Target, the ribosomal maturation protein DarP from Alteromonadaceae: MDNNFEDSADELEYKSKTQLKNESSALQKLGEKLVSLSPQVLAKLPLDDELTDAIKLAQRINKRQEGWRRQLQFIGKLMRSRDVEPIELELAKMEGAHQQANQHFHKLEQWRDRLLQKGDSEVNMLLEEHAHLDRQKLRTLIRQANKQQKENKPPKAAREIFQYLKENLPQQ

Starting minibinder, 65 residues: MDEMDKLLIEVLKAMVEENGGDLKKAFKQFQTQIKKYREKGNNISQDMADWYIELALKEVKKMAQ

This is the structural model for those sequences.
Amino acid sequence: MDNNFEDSADELEYKSKTQLKNESSALQKLGEKLVSLSPQVLAKLPLDDELTDAIKLAQRINKRQEGWRRQLQFIGKLMRSRDVEPIELELAKMEGAHQQANQHFHKLEQWRDRLLQKGDSEVNMLLEEHAHLDRQKLRTLIRQANKQQKENKPPKAAREIFQYLKENLPQQ
Amino acid sequence: MDEMDKLLIEVLKAMVEENGGDLKKAFKQFQTQIKKYREKGNNISQDMADWYIELALKEVKKMAQ
Repeated sequence: MDNNFEDSADELEYKSKTQLKNESSALQKLGEKLVSLSPQVLAKLPLDDELTDAIKLAQRINKRQEGWRRQLQFIGKLMRSRDVEPIELELAKMEGAHQQANQHFHKLEQWRDRLLQKGDSEVNMLLEEHAHLDRQKLRTLIRQANKQQKENKPPKAAREIFQYLKENLPQQ
Repeated sequence: MDEMDKLLIEVLKAMVEENGGDLKKAFKQFQTQIKKYREKGNNISQDMADWYIELALKEVKKMAQ
């Protein structure tokens, strides 16, 4: 005598339970993320005083202690009573800025490595894209960097090539 | 100046305020924090660390004028 009403209720309950677990898991991850941030970064987020104090307390508790786990649960509870979207949006902006910086740094590291490996031919290619760069400075730094590598010295000139590129090639 | 540079300059300024305006102490704190993040196996290369430390040094020198 079992009808489709019970099956429909089970599907609705399953979806509701799954949605609640996903939201709780997301808030747990958000809480852990917030606890991992420095005080200076926390100050830039739209946190109220109660949430801020709870996060700062968690940052002072040893992670091996049960009190740390309890404090994370309390932070999760505080976040369920709030609209966390403004916090998530600001964190996403910071993560996007970090991601763009990483992509740009990676590109510049590749340019430096090719300059060191290929010398003048790569300098020519770089200057075709970026005519404002100083050819003589790059050639001098490349020569110095290769000498330093050959002599097993600290790679000061290679570091200076990267710094020069970062200063003169804007993030795209 | 990209957005990450701007964020880290704001972090440095907060450290200066936290240290009562002591630029040398704030710069050392900033330097230590960058090195700790790199040592924790984060996605921050030595080139990135060097850049942000140099950026912070330039900023504190500007504040000292």

The site is mostly helical. Binder helix 1 lies against target Q40, K44, M94, H98 and A101. Binder helix 3 covers the target's aromatic F105 and F162 and meets its charged E109, R112, R159, K166 and E167.

All structures and changes in binding are computed, and none is confirmed by experiment. Each design mutates the template, the best design so far. Residues below belong to the binder unless assigned to the target.

## Design 1

E10L+E18L+Y37H+K58Q replaces E18, hydrogen-bonded to target Q40, and K58, paired with target E167. The set is predicted to weaken binding greatly. No reliable pose emerges, but leucine cannot keep the E18 hydrogen bond, which may contribute.

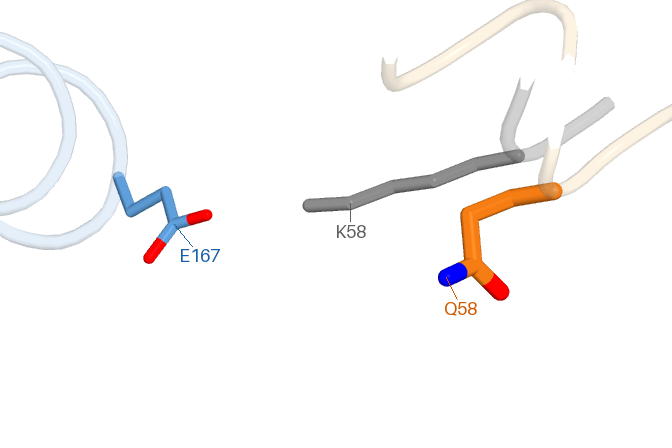
K58Q on the template pose near target E167, with the old side chain gray, the new orange and the target's residues blue. Here and below, any dashes link polar atoms that lie close in one sampled model; the discussion ignores those that don't recur across predictions.

## Design 2

E18D+K36E+Y37A+W51A alters W51, which rests against target F105, K166 and E167. In silico, the combination should lower affinity sharply. The binder's placement is uncertain; losing the indole plausibly removes a broad packing surface.

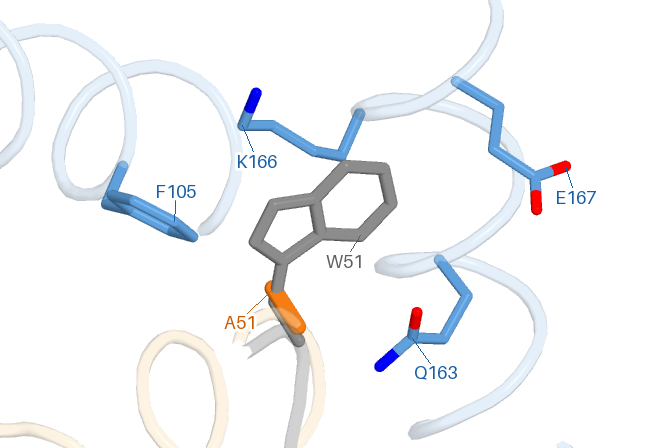
W51A on the template pose, with target F105, K166 and E167.

## Design 3

E10W+N43Y+S45K+D50R changes S45, hydrogen-bonded to target E109, and D50, paired with target R159. The modelled binder appears to bind far less tightly. New contacts are unresolved, though R50 may repel target R159 and bulkier residues may crowd the loop.

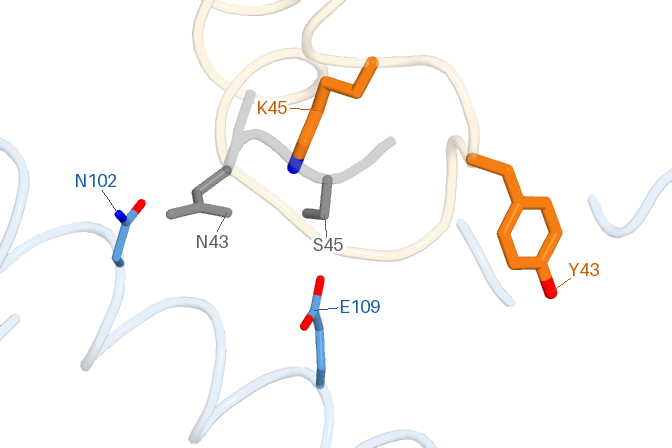
N43Y+S45K on the template pose, with target N102 and E109.

## Design 4

L7F+V11I+M15I+E18D reshapes helix 1, where L7 touches target K44 and M94 and the others touch target Q40. The binder is expected to bind more tightly and becomes the template.

F7 adds target V41, I11 adds target V41 and K44, and D18 keeps the hydrogen bond. Elsewhere, Q33, Y37 and the N43 backbone engage target Q40, H98 and N102, respectively. Larger hydrophobic side chains probably fill the space around target V41 better, although no mutation is isolated.

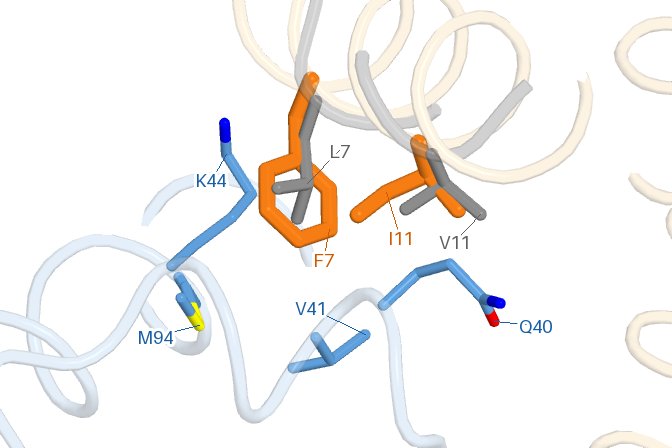
L7F+V11I with target Q40, V41, K44 and M94.

## Design 5

I11V+A14V+D47G+D50S affects I11, beside target V41, and D47, which pairs with target R112. Predicted binding is, tentatively, much reduced. No dependable pose results; glycine removes the charge and may also destabilize helix 3.

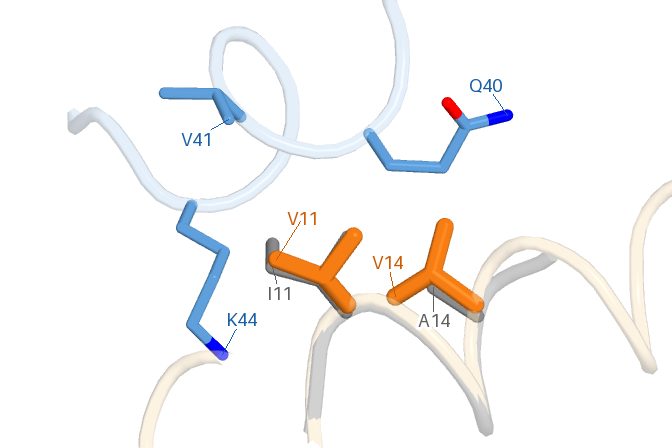
I11V+A14V on the template pose, with target Q40, V41 and K44.

## Design 6

D2N+A14G+I15V+S45P changes residues touching target K166, Q40 and E109. The binder bearing them falls far below the template in prediction. Its pose is undetermined, but glycine may loosen helix 1, and proline lacks the hydroxyl that bonds to target E109.

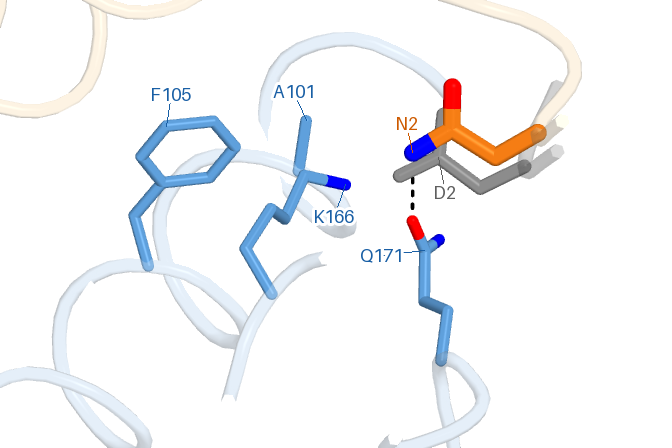
D2N with target K166 and Q171.

## Design 7

Y37L+K40L+D47H+E54N replaces Y37, lying against target H98, and D47, the partner of target R112. The set is predicted to weaken binding severely. Without a trustworthy pose, loss of the D47 salt bridge is only a candidate cause.

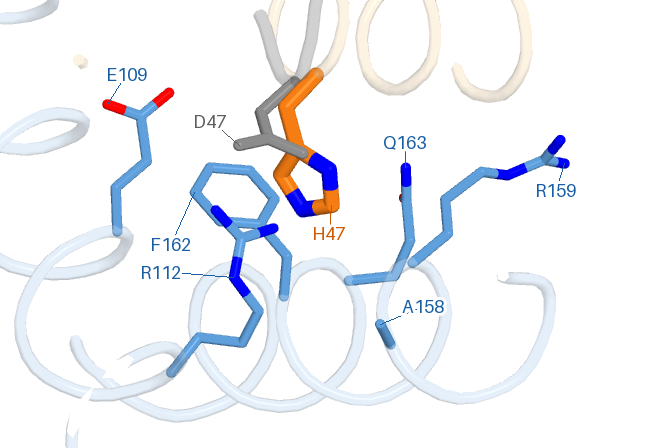
D47H on the template pose, with target E109, R112 and F162.

## Design 8

I11V+K40G+D47Q+E54I again changes I11 and D47, which contact target V41 and R112. In silico, it should lower affinity substantially. Contacts cannot be assigned, but neutral glutamine is presumably a poor substitute for a carboxylate beside arginine.

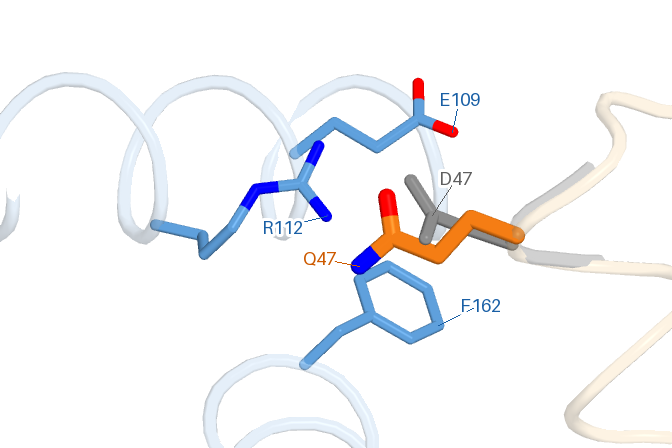
D47Q on the template pose, with target E109, R112 and F162.

## Design 9

I15M+Q33A+M48E+W51Y alters I15 and Q33 at target Q40, and M48 and W51 on target F105. The modelled binder appears to bind less tightly.

E48 hydrogen-bonds to target H98 and N102, and Y51 still touches target F105. However, A33 loses target Q40, and the N43 backbone loses a bond to target H98. The new bonds may not repay these losses and the cost of placing charge against an aromatic ring.

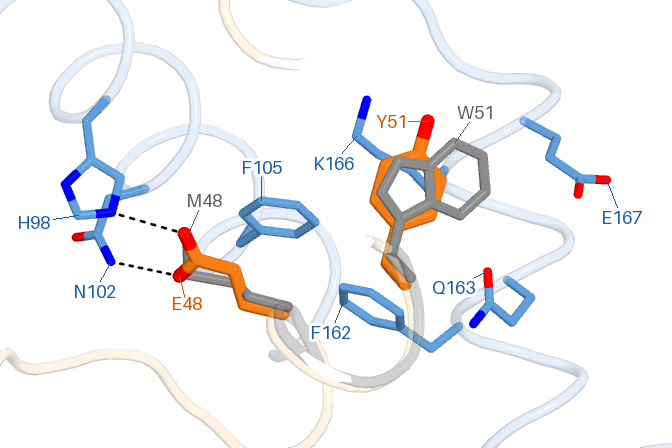
W51Y+M48E with target H98, N102, F105 and K166.

## Design 10

M4I+Y37S+K40H+S45N changes M4, spanning target A97, H98 and A101, and Y37, also on target H98. The binder is expected to bind less tightly.

I4 retains only target A101 and S37 makes no lasting contact, while N45 still bonds to target E109. Reduced packing probably outweighs new contacts with target S36, S38 and H98.

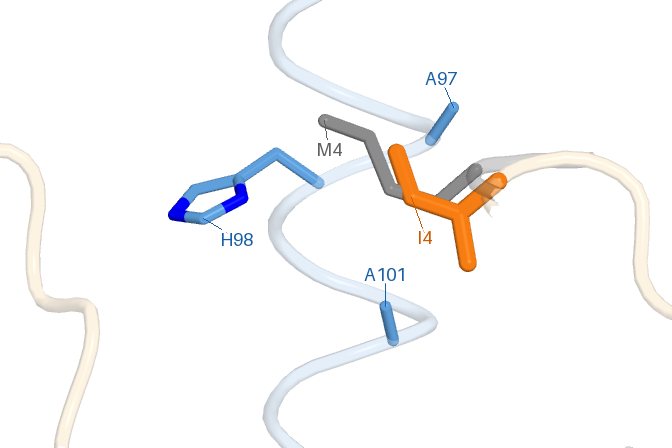
M4I with target A97, H98 and A101.

## Design 11

Q33T+Y37Q+I44Y+D50E replaces Q33, Y37 and D50, which meet target Q40, H98 and R159, respectively. Predicted binding is tentatively reduced.

Y44 reaches target H98 and E50 stays against target R159, but T33 and Q37 disengage, and M4 and N43 lose contacts. As in design 9, losing the Q33 hydrogen bond may matter.

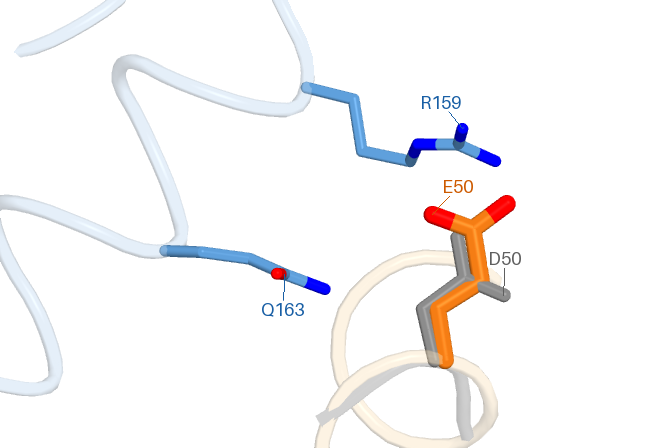
D50E with target R159 and Q163.

## Design 12

D2Y+M4R+Y37N+D50E changes D2, paired with target K166, and M4, against target A97 and A101. In prediction, this binder greatly underperforms the template. Its placement is unreliable; arginine may be ill-suited to that nonpolar patch.

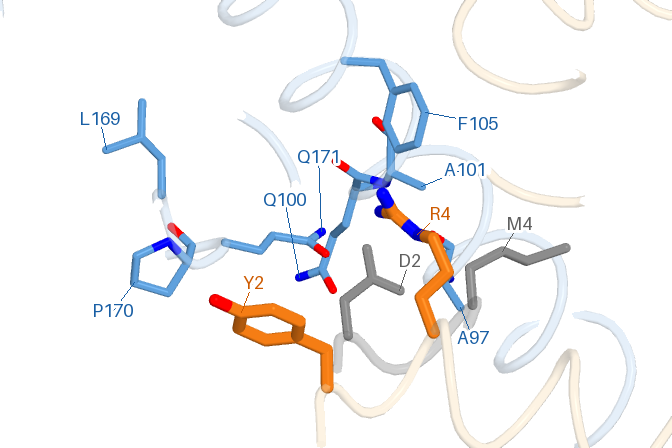
M4R+D2Y on the template pose, with target A97, A101 and Q171.

## Design 13

D5S+D47K+Y52F+E54D replaces D5 and D47, the partners of target K166 and R112. The set is predicted to weaken binding markedly. No clear pose forms, perhaps because serine lacks the charge and K47 repels target R112.

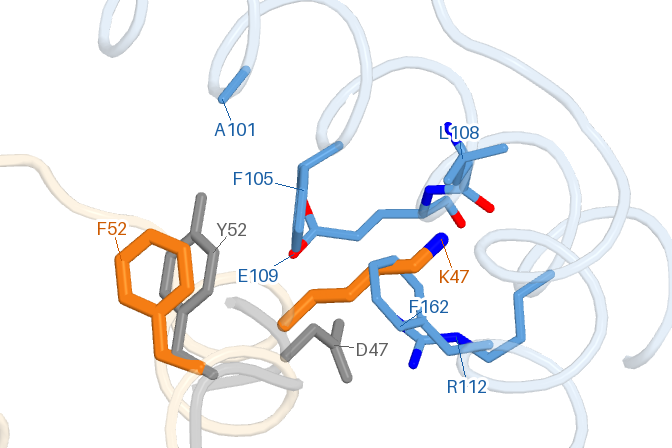
D47K+Y52F on the template pose, with target F105, E109 and R112.

## Design 14

D2S+E10D+I11V+W51D changes E10 and I11 at target K44, and W51 on target F105. In silico, affinity should fall steeply. The geometry is unresolved, but aspartate probably cannot replace the indole's packing and may repel target E167.

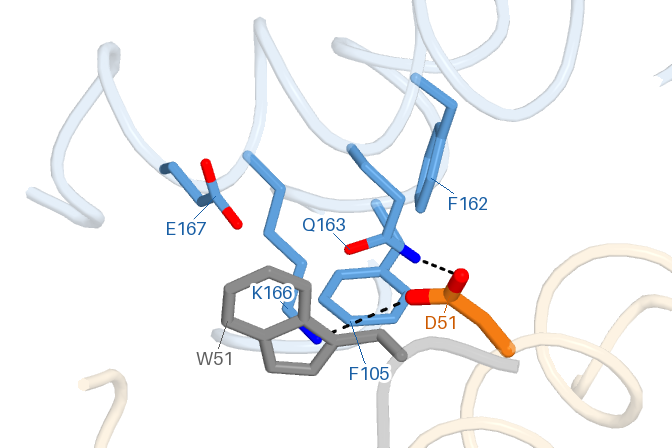
W51D with target F105, K166 and E167.

## Design 15

D2S+D5E+Y37A+E54D changes D2 and D5, both paired with target K166, Y37 on target H98, and E54, which grazes target R159. The modelled binder appears to bind more tightly and becomes the template.

E5 keeps its salt bridge, while D54 pairs with target R159 and hydrogen-bonds to target Q163. The N42 backbone gains target H98, and M48 gains target A101. The shorter acid at 54 may fit better, though its effect is not isolated. The Y37 contact and the D2 and K58 salt bridges disappear, suggesting they are dispensable.

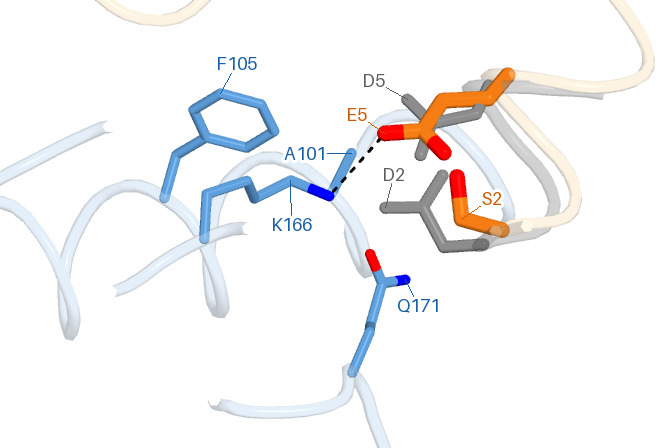
D2S+D5E with target K166 and Q171.

## Design 16

I15Y+I44N+S45D+W51Q alters residues touching target Q40, E109 and F105. The binder is expected to bind much less tightly. No credible pose results; D45 may repel target E109, and Q51 lacks an aromatic surface.

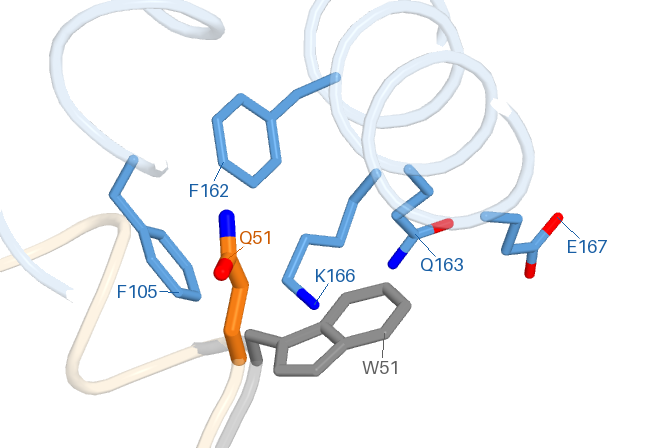
W51Q on the template pose, with target F105, Q163, K166 and E167.

## Design 17

E3A+E10D+I11V+W51E changes E10 and I11 beside target K44, and W51 against target F105. Predicted binding is, tentatively, far weaker. Contacts are uncertain, but the result echoes design 14, which also combines E10D+I11V with an acid at 51.

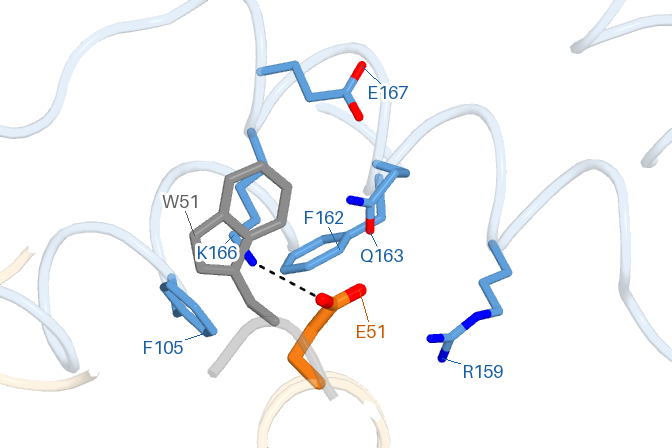
W51E with target F105, K166 and E167.

## Design 18

M4V+I15Y+N43Y+S45V replaces residues contacting target A101, Q40, N102 and E109, respectively. The binder bearing them is computed to trail the template by far. Its pose is unsettled; valine may be too short at 4 and offers no hydroxyl at 45.

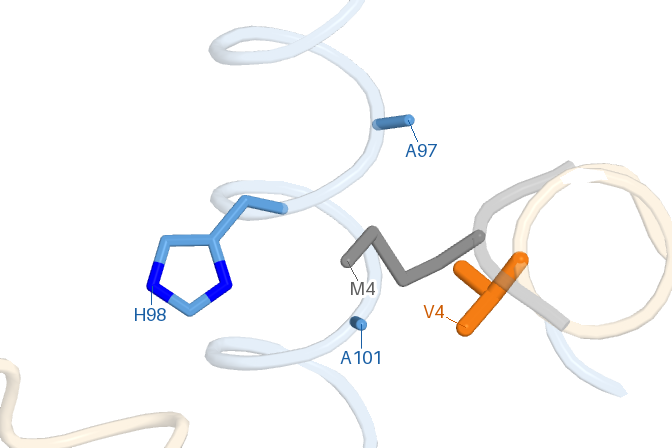
M4V on the template pose, with target A97, H98 and A101.

## Design 19

I15Q+K40Y+D47Y+M48E changes K40, bonded to the backbone of target S36, D47, paired with target R112, and M48, on target F105. The modelled binder appears to bind far less tightly. No firm pose emerges, and lost charge pairing and nonpolar packing may both contribute.

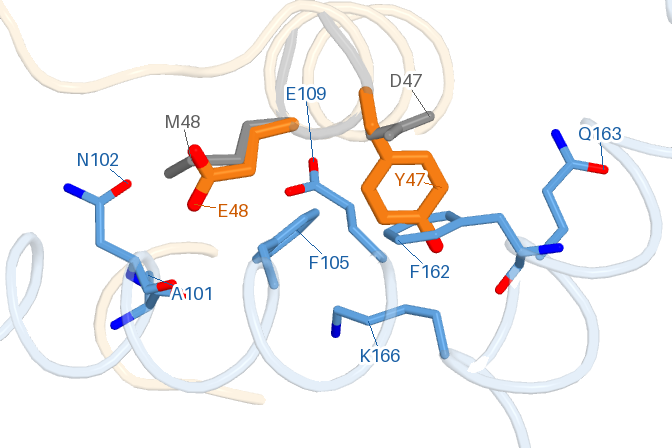
D47Y+M48E on the template pose, with target F105, E109 and F162.

## What the predictions favor

The best binder is design 15, carrying L7F+V11I+M15I+E18D and D2S+D5E+Y37A+E54D: MSEMEKFLIEILKAIVEDNGGDLKKAFKQFQTQIKKAREKGNNISQDMADWYIDLALKEVKKMAQ

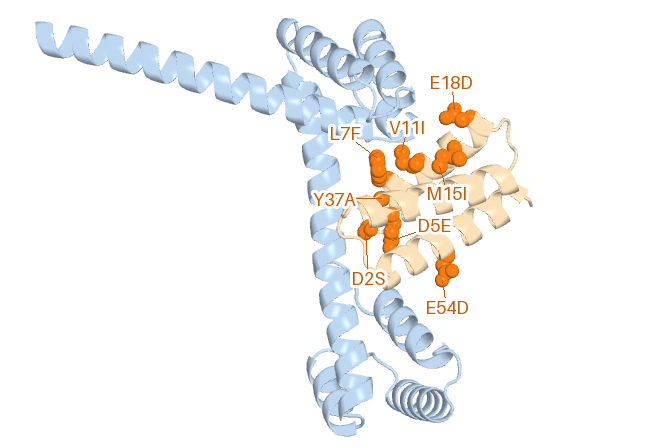
The final complex, with the target pale blue, the binder pale orange and side chains differing from the start as orange spheres.

Because mutations always come in groups, preferences at single positions are inferred. The predictions favor a hydrophobic face on helix 1: F7 and I11 around target V41, and a long M4 across target A97, H98 and A101. On helix 3, they favor nonpolar M48 and the large aromatic W51 over target F105.

Around this packing, they favor acids at 5, 10, 47, 50 and 54, facing target K166, K44, R112 and, for the last two, R159. Hydrogen-bonding side chains suit 18 and 33, beside target Q40, and a small neutral polar residue suits 45, beside target E109. Positions 2 and 37 tolerate small residues.

Every design that replaces D47 or W51, or shortens I11, is predicted to bind less well. The predictions also disfavor charge at 4 or 48, a basic residue at 50, and glycine within the helices.